The starting design is a 67-residue minibinder that lays three helices against a bacterial protein tyrosine phosphatase. All structures and outcomes described here are computed predictions, not assay measurements.

Target sequence: MADTKTILIVCTGNSCRSPMAEGLLKKALQDAGRLNTEVISAGVIAVDGSVVSEHSIEAMSEIGIDISGYRTSALTADLIRKADIILVMEKIHLFSVTDMVPEAKEKTFLLREFAADEANPAADPAVPDPIGRPPEYYKRCRDLLQKATEEIFKKL

Starting binder sequence: DRRRRRRFLGLTKKEMEYYELYRRFRRAVKKVAKELSKSGGSGEEIEALERIYGVFERFVERKLEAA

The two are predicted to dock like this:
């Protein structure tokens, strides 16, 4: 088992996708009694201290996970350096992370590729942004992230 | 250094031009988001800005993948 201490999950705004992924992975770790692993999230254009999307809060509440108290964090070089593993939603986020901290390339992965089995690679590894869409798009995103984080947890 | 950044990102010269455009847009959007947050701007304005940024992200990503 890898000796991973901090997992940073990155999306564009830290308001929709990465908070859901953070909550899902935290829940999996908590349920397994794994208290040594920190999960945090940030957004490429996020400002510190904003709120998570109501649709994301509702989608997560349906599966018993409360993210209503989460606040957004700006993606910074300090957070990137702190992380042992960085999981991003789309390839453009990987470029943004690597541009900020070039040496982070070796610990930065597309979330769905990191989750994927080599025998069954994802055809489209992106996690599409649900922002501005009806609530069912957030629930589809949650389901996609839930499946991915279950597999990611097994690799931790 | 643009050359060093190009090498670490694995981009062709043309792809790097699109990525530099993305970097400038990202900087501008972050500044506007920060100013809106300070002035008590609504969450709707920040969400709208994020939606527009997302369109630009996808546009640039397609250009970086078109090889």
């Amino acid at each position: 088992m890898a000796d991973t201490k901090t997992i940073l999950i990155v999306c564009t705004g830290n308001s929709c996708r990465s908070p859901m992924a953070e909550g899902l992975l935290k829940k999996a770790l908590q349920d397994a009694g794994r208290l040594n692993t920190e999960v945090i999230s940030a957004g490429v254009i996020a400002v510190d201290g904003s709120v998570v999307s109501e649709h994301s809060i509702e989608a997560m509440s349906e599966i018993g996970i409360d993210i209503s108290g989460y606040r957004t964090s700006a993606l910074t070089a300090d957070l990137i350096r702190k992380a042992d593993i960085i999981l991003v939603m789309e390839k453009i986020h990987l470029f943004s992370v690597t541009d900020m901290v070039p040496e982070a390339k070796e610990k930065t992965f597309l979330l769905r590729e990191f989750a994927a089995d080599e025998a069954n690679p994802a055809a489209d590894p992106a996690v599409p942004d649900p922002i501005g869409r009806p609530p069912e798009y957030y629930k589809r995103c949650r389901d996609l992230l839930q499946k991915a984080t279950e597999e990611i947890f097994k690799k931790l | 250094d643009r050359r060093r950044r190009r090498r670490f990102l694995g981009l062709t010269k043309k792809e790097m031009e699109y990525y530099e455009l993305y970097r400038r847009f990202r900087r501008a959007v972050k500044k506007v988001a920060k100013e809106l947050s300070k002035s008590g701007g609504s969450g709707e304005e920040i969400e709208a800005l994020e939606r527009i940024y997302g369109v630009f992200e996808r546009f640039v990503e397609r250009k970086l993948e078109a090889a």

The binder's first helix and the following loop lie against target Phe95, Thr98, Asp99, Pro102 and Lys105. The second helix runs from target Phe95 to Ile45, with binder Arg23 and Arg26 forming salt bridges to target Asp99. The third reaches the target loops carrying Thr12, Ser15 and Ile131. Each variant is made from, and compared with, the best design so far, called the incumbent. Substituted residues always belong to the binder.

Variant 1 combines Lys30→Glu, Glu50→Arg and Glu57→Tyr, and predicted binding is greatly reduced. In the incumbent, Lys30 rests on target Ile45, Glu50 hydrogen-bonds to target Ser15 and the Gly13 backbone, and Glu57 hydrogen-bonds to target Thr12 and His93. The variant has no reliable placement. Losing both glutamates' hydrogen bonds is a plausible cause, but the substitutions cannot be judged separately.

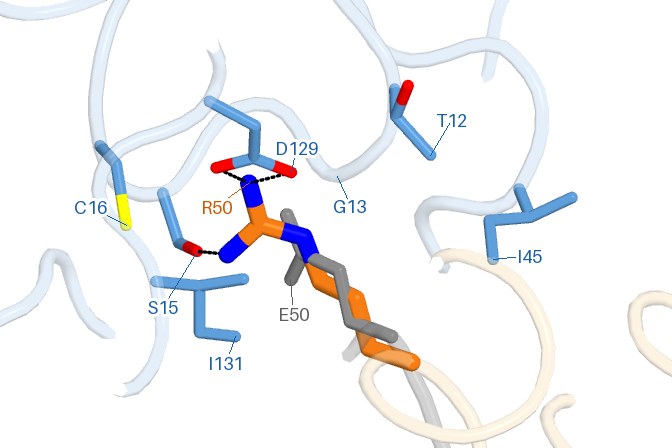
Glu50→Arg near target Gly13, Ser15 and Ile131, with the old side chain gray, the new one orange and target residues blue. Throughout, dashed lines are the polar contacts of just the one model drawn; the description keeps to bonds found in a majority of the models.

Variant 2, with Arg5→Ala, Tyr22→Ile and Arg58→Leu, is predicted to destabilize the complex. Ala5 gives up a salt bridge to target Asp99. Ile22 touches target Ile92 and Phe95 but cannot make the tyrosine's hydrogen bond to Ser96, while position 58 still only grazes target Glu90. Binder Leu9 and Leu11 also lose contact with target Phe95, so the cost may be spread over several sites.

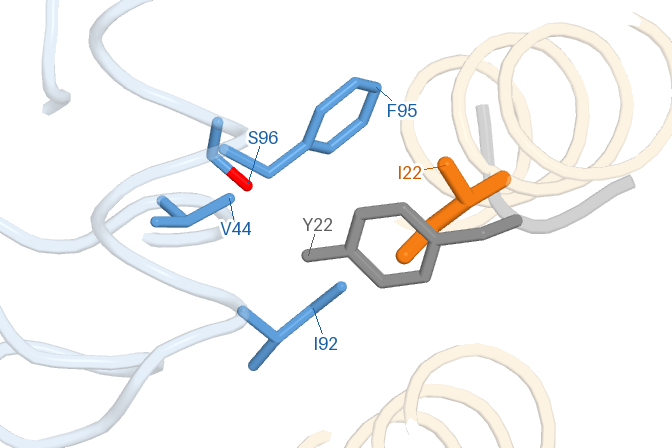
Tyr22→Ile beside target Ile92, Phe95 and Ser96.

Variant 3 introduces Leu11→Ser, Ala33→Pro and Glu47→Asp. Predicted binding is sharply reduced, and no dependable arrangement emerges. Leu11 and Glu47 normally lie against target Phe95 and Ile131, respectively, and their replacements are shorter. Proline, lacking a backbone NH, may also distort the second helix.

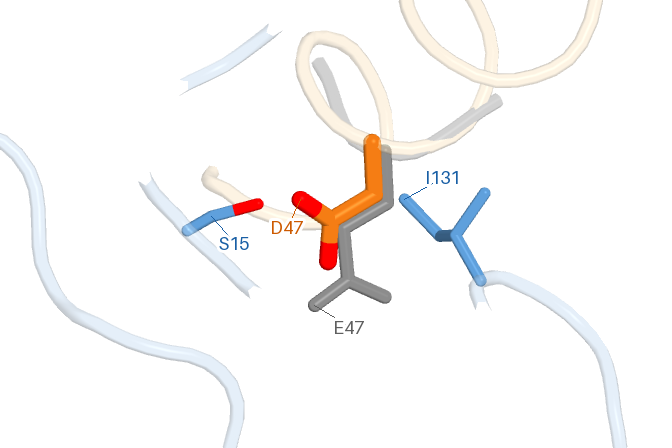
Glu47→Asp near target Ser15 and Ile131.

In variant 4, Arg26→Ala and Glu57→Lys are predicted to destabilize the complex severely. The incumbent's Arg26 contacts target Val44, Ser96 and Asp99, a span that alanine cannot cover. Lysine reverses the charge of the residue that hydrogen-bonds to target Thr12 and His93. Either could matter, and the modelled placement is too uncertain to distinguish them.

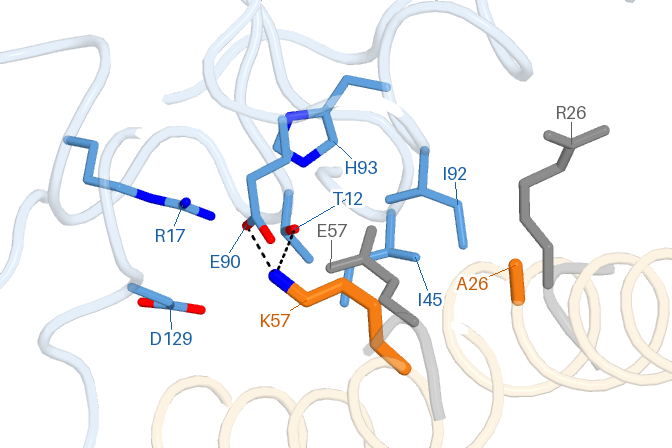
Glu57→Lys and Arg26→Ala, with target Thr12, Ile45, Glu90 and His93.

Variant 5 pairs Tyr19→Phe with Ser37→Phe, and predicted binding is improved. Phe19 loses a hydrogen bond to the backbone of target Phe95 but keeps its packing on Phe95 and Asp99 and adds Ile92. Where Ser37 scarcely reached target Val47, Phe37 covers Val47, Gly49 and Ser50. Greater nonpolar burial probably outweighs the lost hydrogen bonds, which include that from binder Glu50 to target Gly13. Both substitutions enter the incumbent, their separate shares unknown.

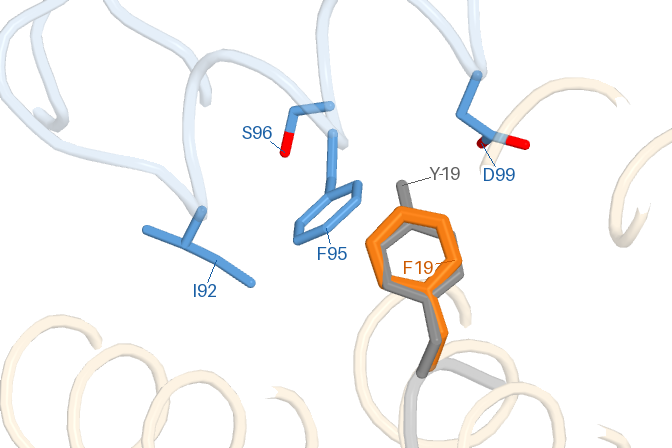
Tyr19→Phe among target Ile92, Phe95 and Asp99.

With Arg26→Leu and Glu57→Pro, variant 6 shows greatly reduced predicted binding. No credible binding mode is found. Leucine cannot reproduce the arginine's polar contacts with target Ser96 and Asp99, and proline removes the hydrogen bonds to target Thr12 and His93 while probably straining the third helix. Because positions 26 and 57 again change together, their roles remain entangled.

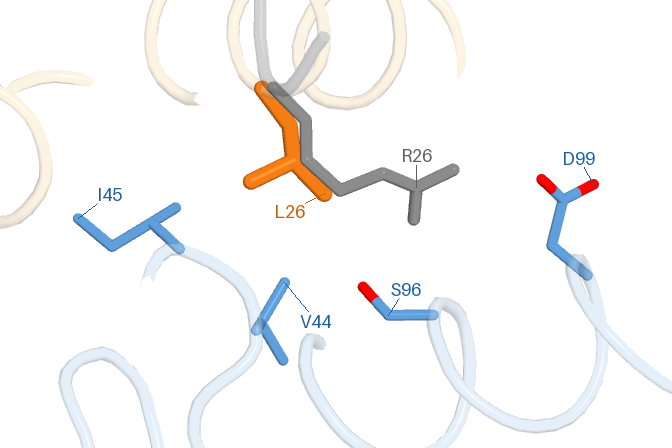
Arg26→Leu near target Val44, Ile45, Ser96 and Asp99.

Variant 7 carries Arg23→His alone and is predicted to destabilize the complex. The shorter, mostly neutral histidine hardly reaches target Asp99, with which the arginine packed and formed a salt bridge. Binder Leu9, Arg26 and Glu61 also lose contacts with target Thr98, Ser96 and Ile92, respectively. The penalty may therefore reflect a wider loosening and not simply the missing charge.

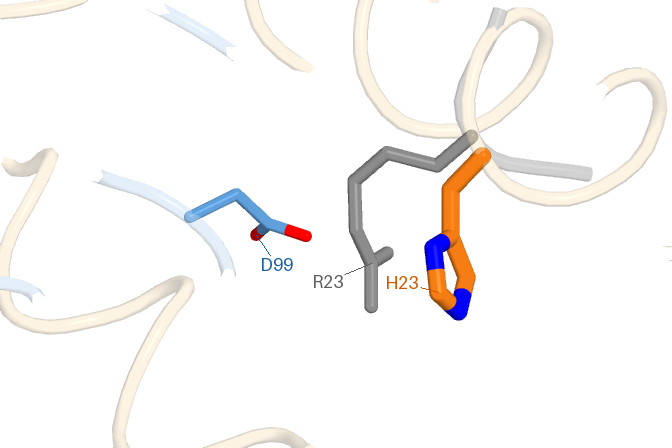
Arg23→His opposite target Asp99.

Tyr53→Phe, the only substitution in variant 8, improves predicted binding. Both rings pack against target Thr12 and Ile45, so the contacts do not explain the gain. One possibility is that the tyrosine hydroxyl, which has no hydrogen-bond partner on the target, is costly to bury. Phe53 is carried forward.

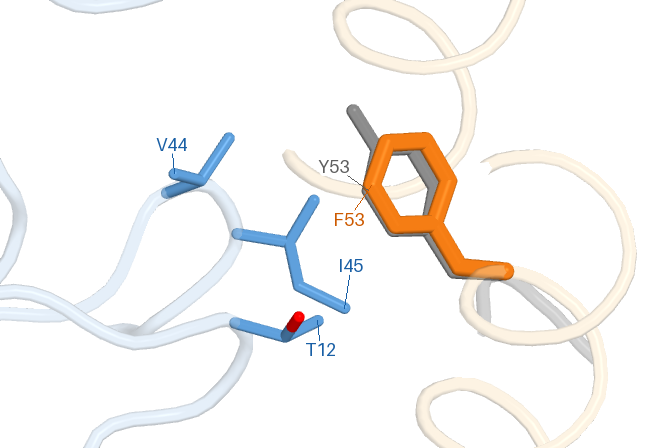
Tyr53→Phe beside target Thr12, Val44 and Ile45.

Variant 9 makes Lys30→Glu, Arg51→Glu and Phe53→Leu, and predicted binding is reduced. Each position keeps its target partners: Ile45 for 30, Ile131 for 51, and Thr12 and Ile45 for 53. Although a few contacts appear elsewhere, the binder loses Tyr22's hydrogen bond to target Ser96, Arg26's salt bridge to Asp99 and Val29's packing on Ile45. Leucine may fill its site less well than a ring, or the added negative charge may be unfavorable.

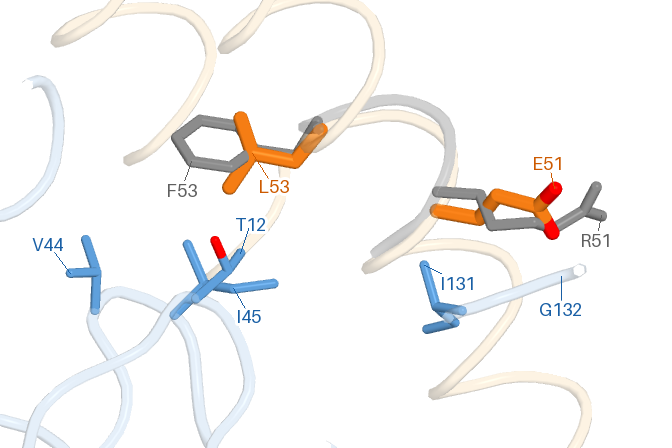
Phe53→Leu and Arg51→Glu, with target Thr12, Ile45 and Ile131.

Arg23→Tyr, Ala33→Glu and Leu64→Arg together make variant 10, for which strong destabilization is predicted. Its position on the target is unresolved. Besides removing a salt bridge to target Asp99, the set puts charges where Ala33 approaches target Ile45 and Val47 and where Leu64 meets Phe95. Such nonpolar surroundings would be expected to accommodate charge poorly.

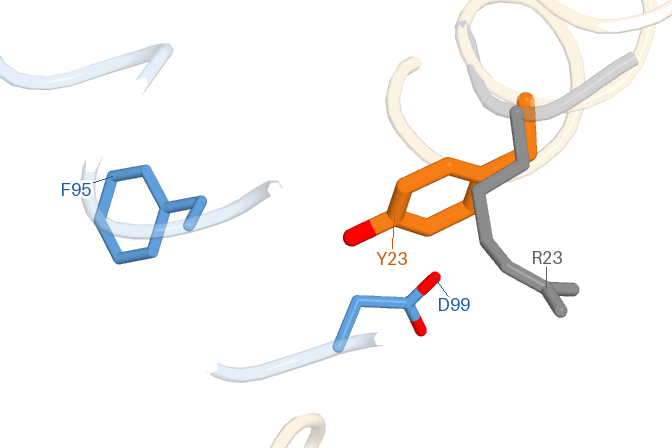
Arg23→Tyr near target Phe95 and Asp99.

Variant 11 contains Ala33→Met, Glu57→Gln and Arg58→Ala, and predicted binding is essentially unchanged. Met33 only brushes target Ile45 and Val47, as alanine did, and Ala58 drops a marginal contact with target Glu90. Gln57 loses the hydrogen bond to target His93 but keeps the one to Thr12, still packs on Ile92 and avoids like charge near Glu90. Size and hydrogen bonding may thus matter more than charge at position 57. The incumbent stays.

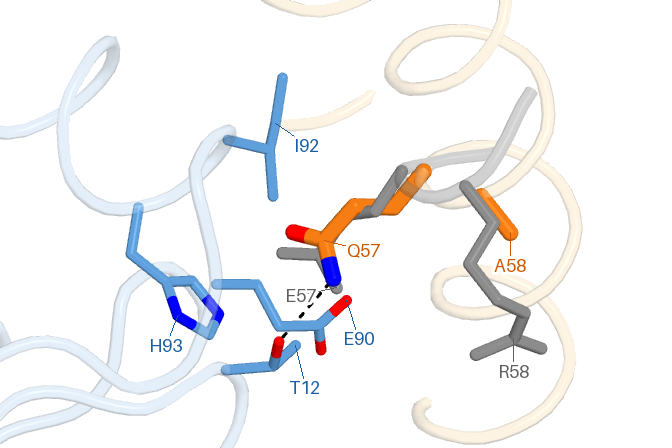
Glu57→Gln and Arg58→Ala, with target Thr12, Glu90, Ile92 and His93.

Variant 12 has the single substitution Arg5→Phe, which leaves predicted binding about the same. A salt bridge to target Asp99 is exchanged for ring packing on Thr98 and Asp99, while binder Leu11 slips off target Phe95. The gains and losses appear to cancel, and the substitution is not adopted here.

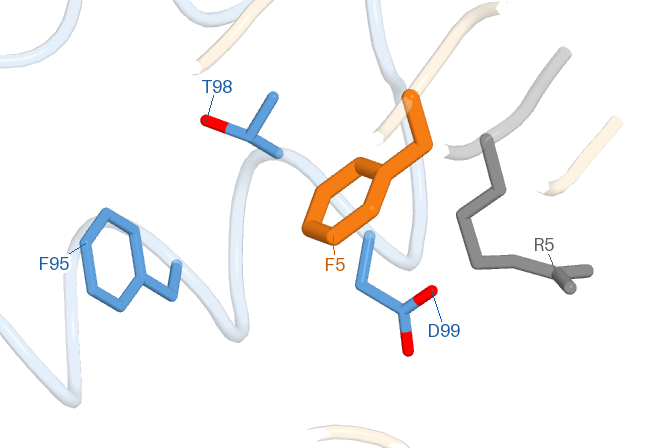
Arg5→Phe near target Phe95, Thr98 and Asp99.

Variant 13, comprising Arg23→Glu, Lys30→Ala and Val60→Ile, is predicted to stabilize the complex. Glu23 hydrogen-bonds to target Ser96, although it replaces a salt bridge with like charge near Asp99. Ala30 still contacts target Ile45, and Ile60 touches target Ile92 less than valine did. Binder Tyr22 and Arg26 release target Ser96, and Arg26 also leaves Asp99 to pack on Ile45 and hydrogen-bond to the Val44 backbone. This rearrangement may underlie the gain, which evidently needs neither second-helix salt bridge to Asp99. All three substitutions are kept.

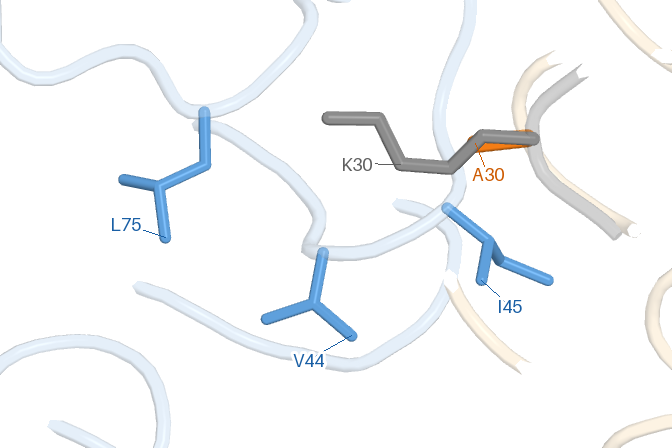
Lys30→Ala beside target Val44 and Ile45.

In variant 14, Leu64→Gln reduces predicted binding. Leucine packs on target Phe95, whereas glutamine makes only glancing contact with it and Ile92. Binder Glu23 also loses its hydrogen bond to target Ser96. A polar amide seems a poor partner for this aromatic patch.

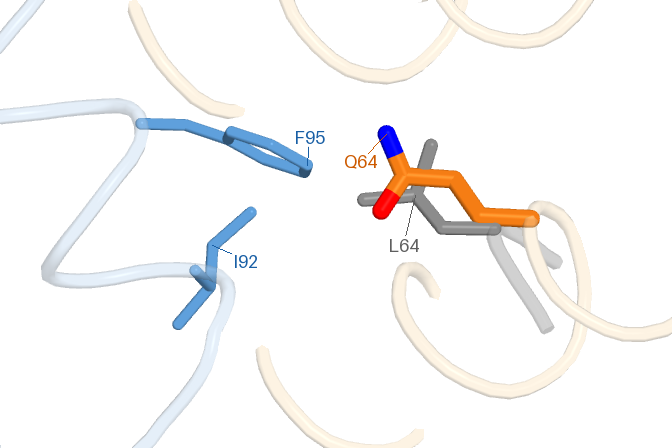
Leu64→Gln next to target Ile92 and Phe95.

Variant 15 introduces Gly54→Ser, with no appreciable change in predicted binding. Serine adds a hydrogen bond to target Asp129 where glycine had no lasting contact. The bond may merely repay the cost of displacing water from both groups, and the incumbent is retained.

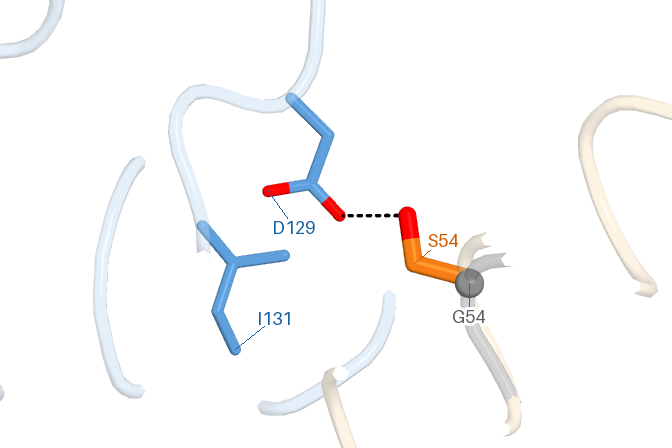
Gly54→Ser near target Asp129 and Ile131.

Predicted binding is also unchanged for variant 16, which pairs Arg51→Lys with Glu61→Met. Lys51 lies on target Ile131 and Gly132, as arginine did. Met61 keeps contact with target Ile92 and replaces like charge near Glu90 with packing, while binder Phe8 loses its packing on target Lys105. Relieving the apparent repulsion brings no net benefit in this pair, and neither substitution is kept.

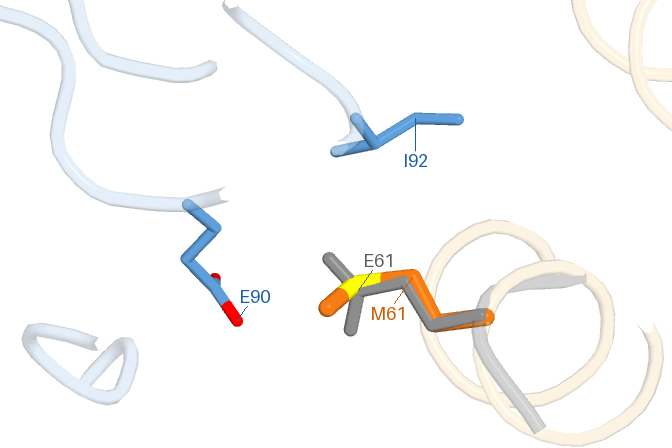
Glu61→Met beside target Glu90 and Ile92.

Variant 17 combines Glu23→Asn, Ala33→Leu and Glu61→Tyr and is predicted to destabilize the complex. The new residues look well matched: Asn23 hydrogen-bonds to target Asp99 instead of Ser96, Leu33 packs on target Ile45, and Tyr61 meets target Lys91 and Ile92. However, binder Arg26 loses its bond to the target Val44 backbone, and binder Phe8 and Glu50 lose packing on target Lys105 and Gly13. The added bulk may shift the binder at the expense of these contacts.

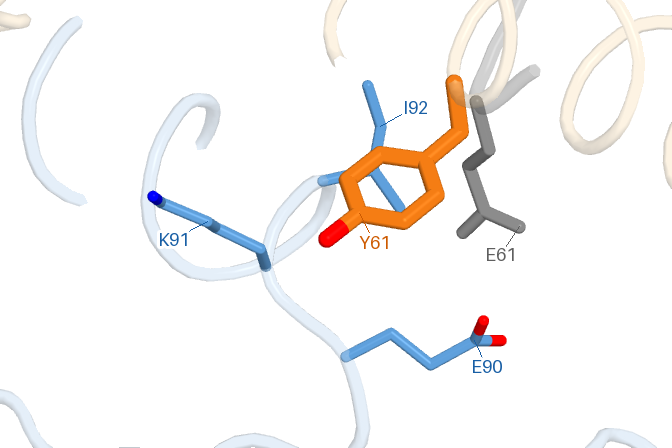
Glu61→Tyr near target Glu90, Lys91 and Ile92.

Variant 18 carries Phe8→Trp, Arg51→Leu and Arg58→Tyr, and predicted binding stays roughly level. Trp8 retains target Pro102 and a backbone hydrogen bond to Lys105 but no longer packs on Thr98 or Lys105. Leu51 still covers target Ile131 and Gly132, suggesting that this contact needs carbon atoms more than charge. Tyr58 forfeits the salt bridge that the incumbent's Arg58 now makes with target Glu90. None is carried forward.

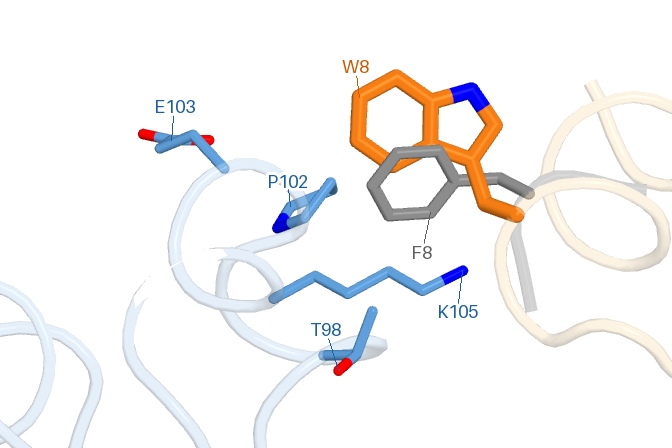
Phe8→Trp among target Thr98, Pro102 and Lys105.

Variant 19 makes Arg5→Phe, Phe8→Leu and Leu64→Met, and predicted binding is improved. Phe5 again trades its salt bridge for packing on target Thr98 and Asp99, but binder Arg2 now pairs with Asp99. Leu8 keeps packing on target Thr98, Pro102 and Lys105 without the backbone hydrogen bond, and binder Leu9 gains Lys105. Met64 preserves nonpolar contact with target Phe95. Since Arg5→Phe alone was neutral in an earlier background, the gain may depend on the first helix settling in as a whole. All three are adopted.

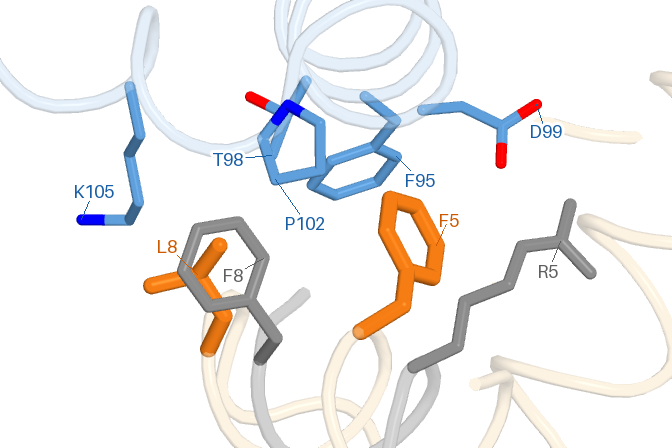
Phe8→Leu and Arg5→Phe, with target Thr98, Asp99, Pro102 and Lys105.

Variant 19 is the best design overall, with a confidently modelled interface and predicted binding far better than at the start. It carries Arg5→Phe, Phe8→Leu, Tyr19→Phe, Arg23→Glu, Lys30→Ala, Ser37→Phe, Tyr53→Phe, Val60→Ile and Leu64→Met.

Final binder sequence: DRRRFRRLLGLTKKEMEYFELYERFRRAVAKVAKELFKSGGSGEEIEALERIFGVFERFIERKMEAA

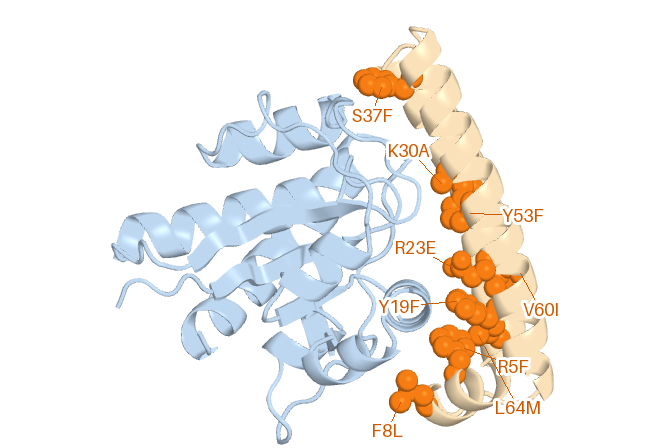
The final complex, with the target pale blue, the binder pale orange and side chains that differ from the start as orange spheres.

For this target, the predictions favor nonpolar coverage of two patches. Around target Ile92, Phe95 and Thr98, the favored binder has Phe5, Leu8, Leu9, Leu11, Phe19, Tyr22 and leucine or methionine at 64. Around target Ile45 and Val47, it has Val29, Ala30, Phe37 and Phe53, the last preferred to tyrosine. Of the adopted substitutions, only Tyr53→Phe shows a benefit on its own.

The predictions also favor keeping binder Arg26 against target Val44, Glu50 bonded to target Ser15, and glutamate or glutamine at 57 bonded to target Thr12, although these positions were changed only in combinations. Binder positions 51 and 58 appear permissive, and adding a hydrogen bond or removing a like-charge pair does not by itself promise a gain. The modelled results argue against polar residues facing target Phe95 at binder position 64 and histidine at 23 and, more tentatively, against proline within the helices or charge at binder position 33.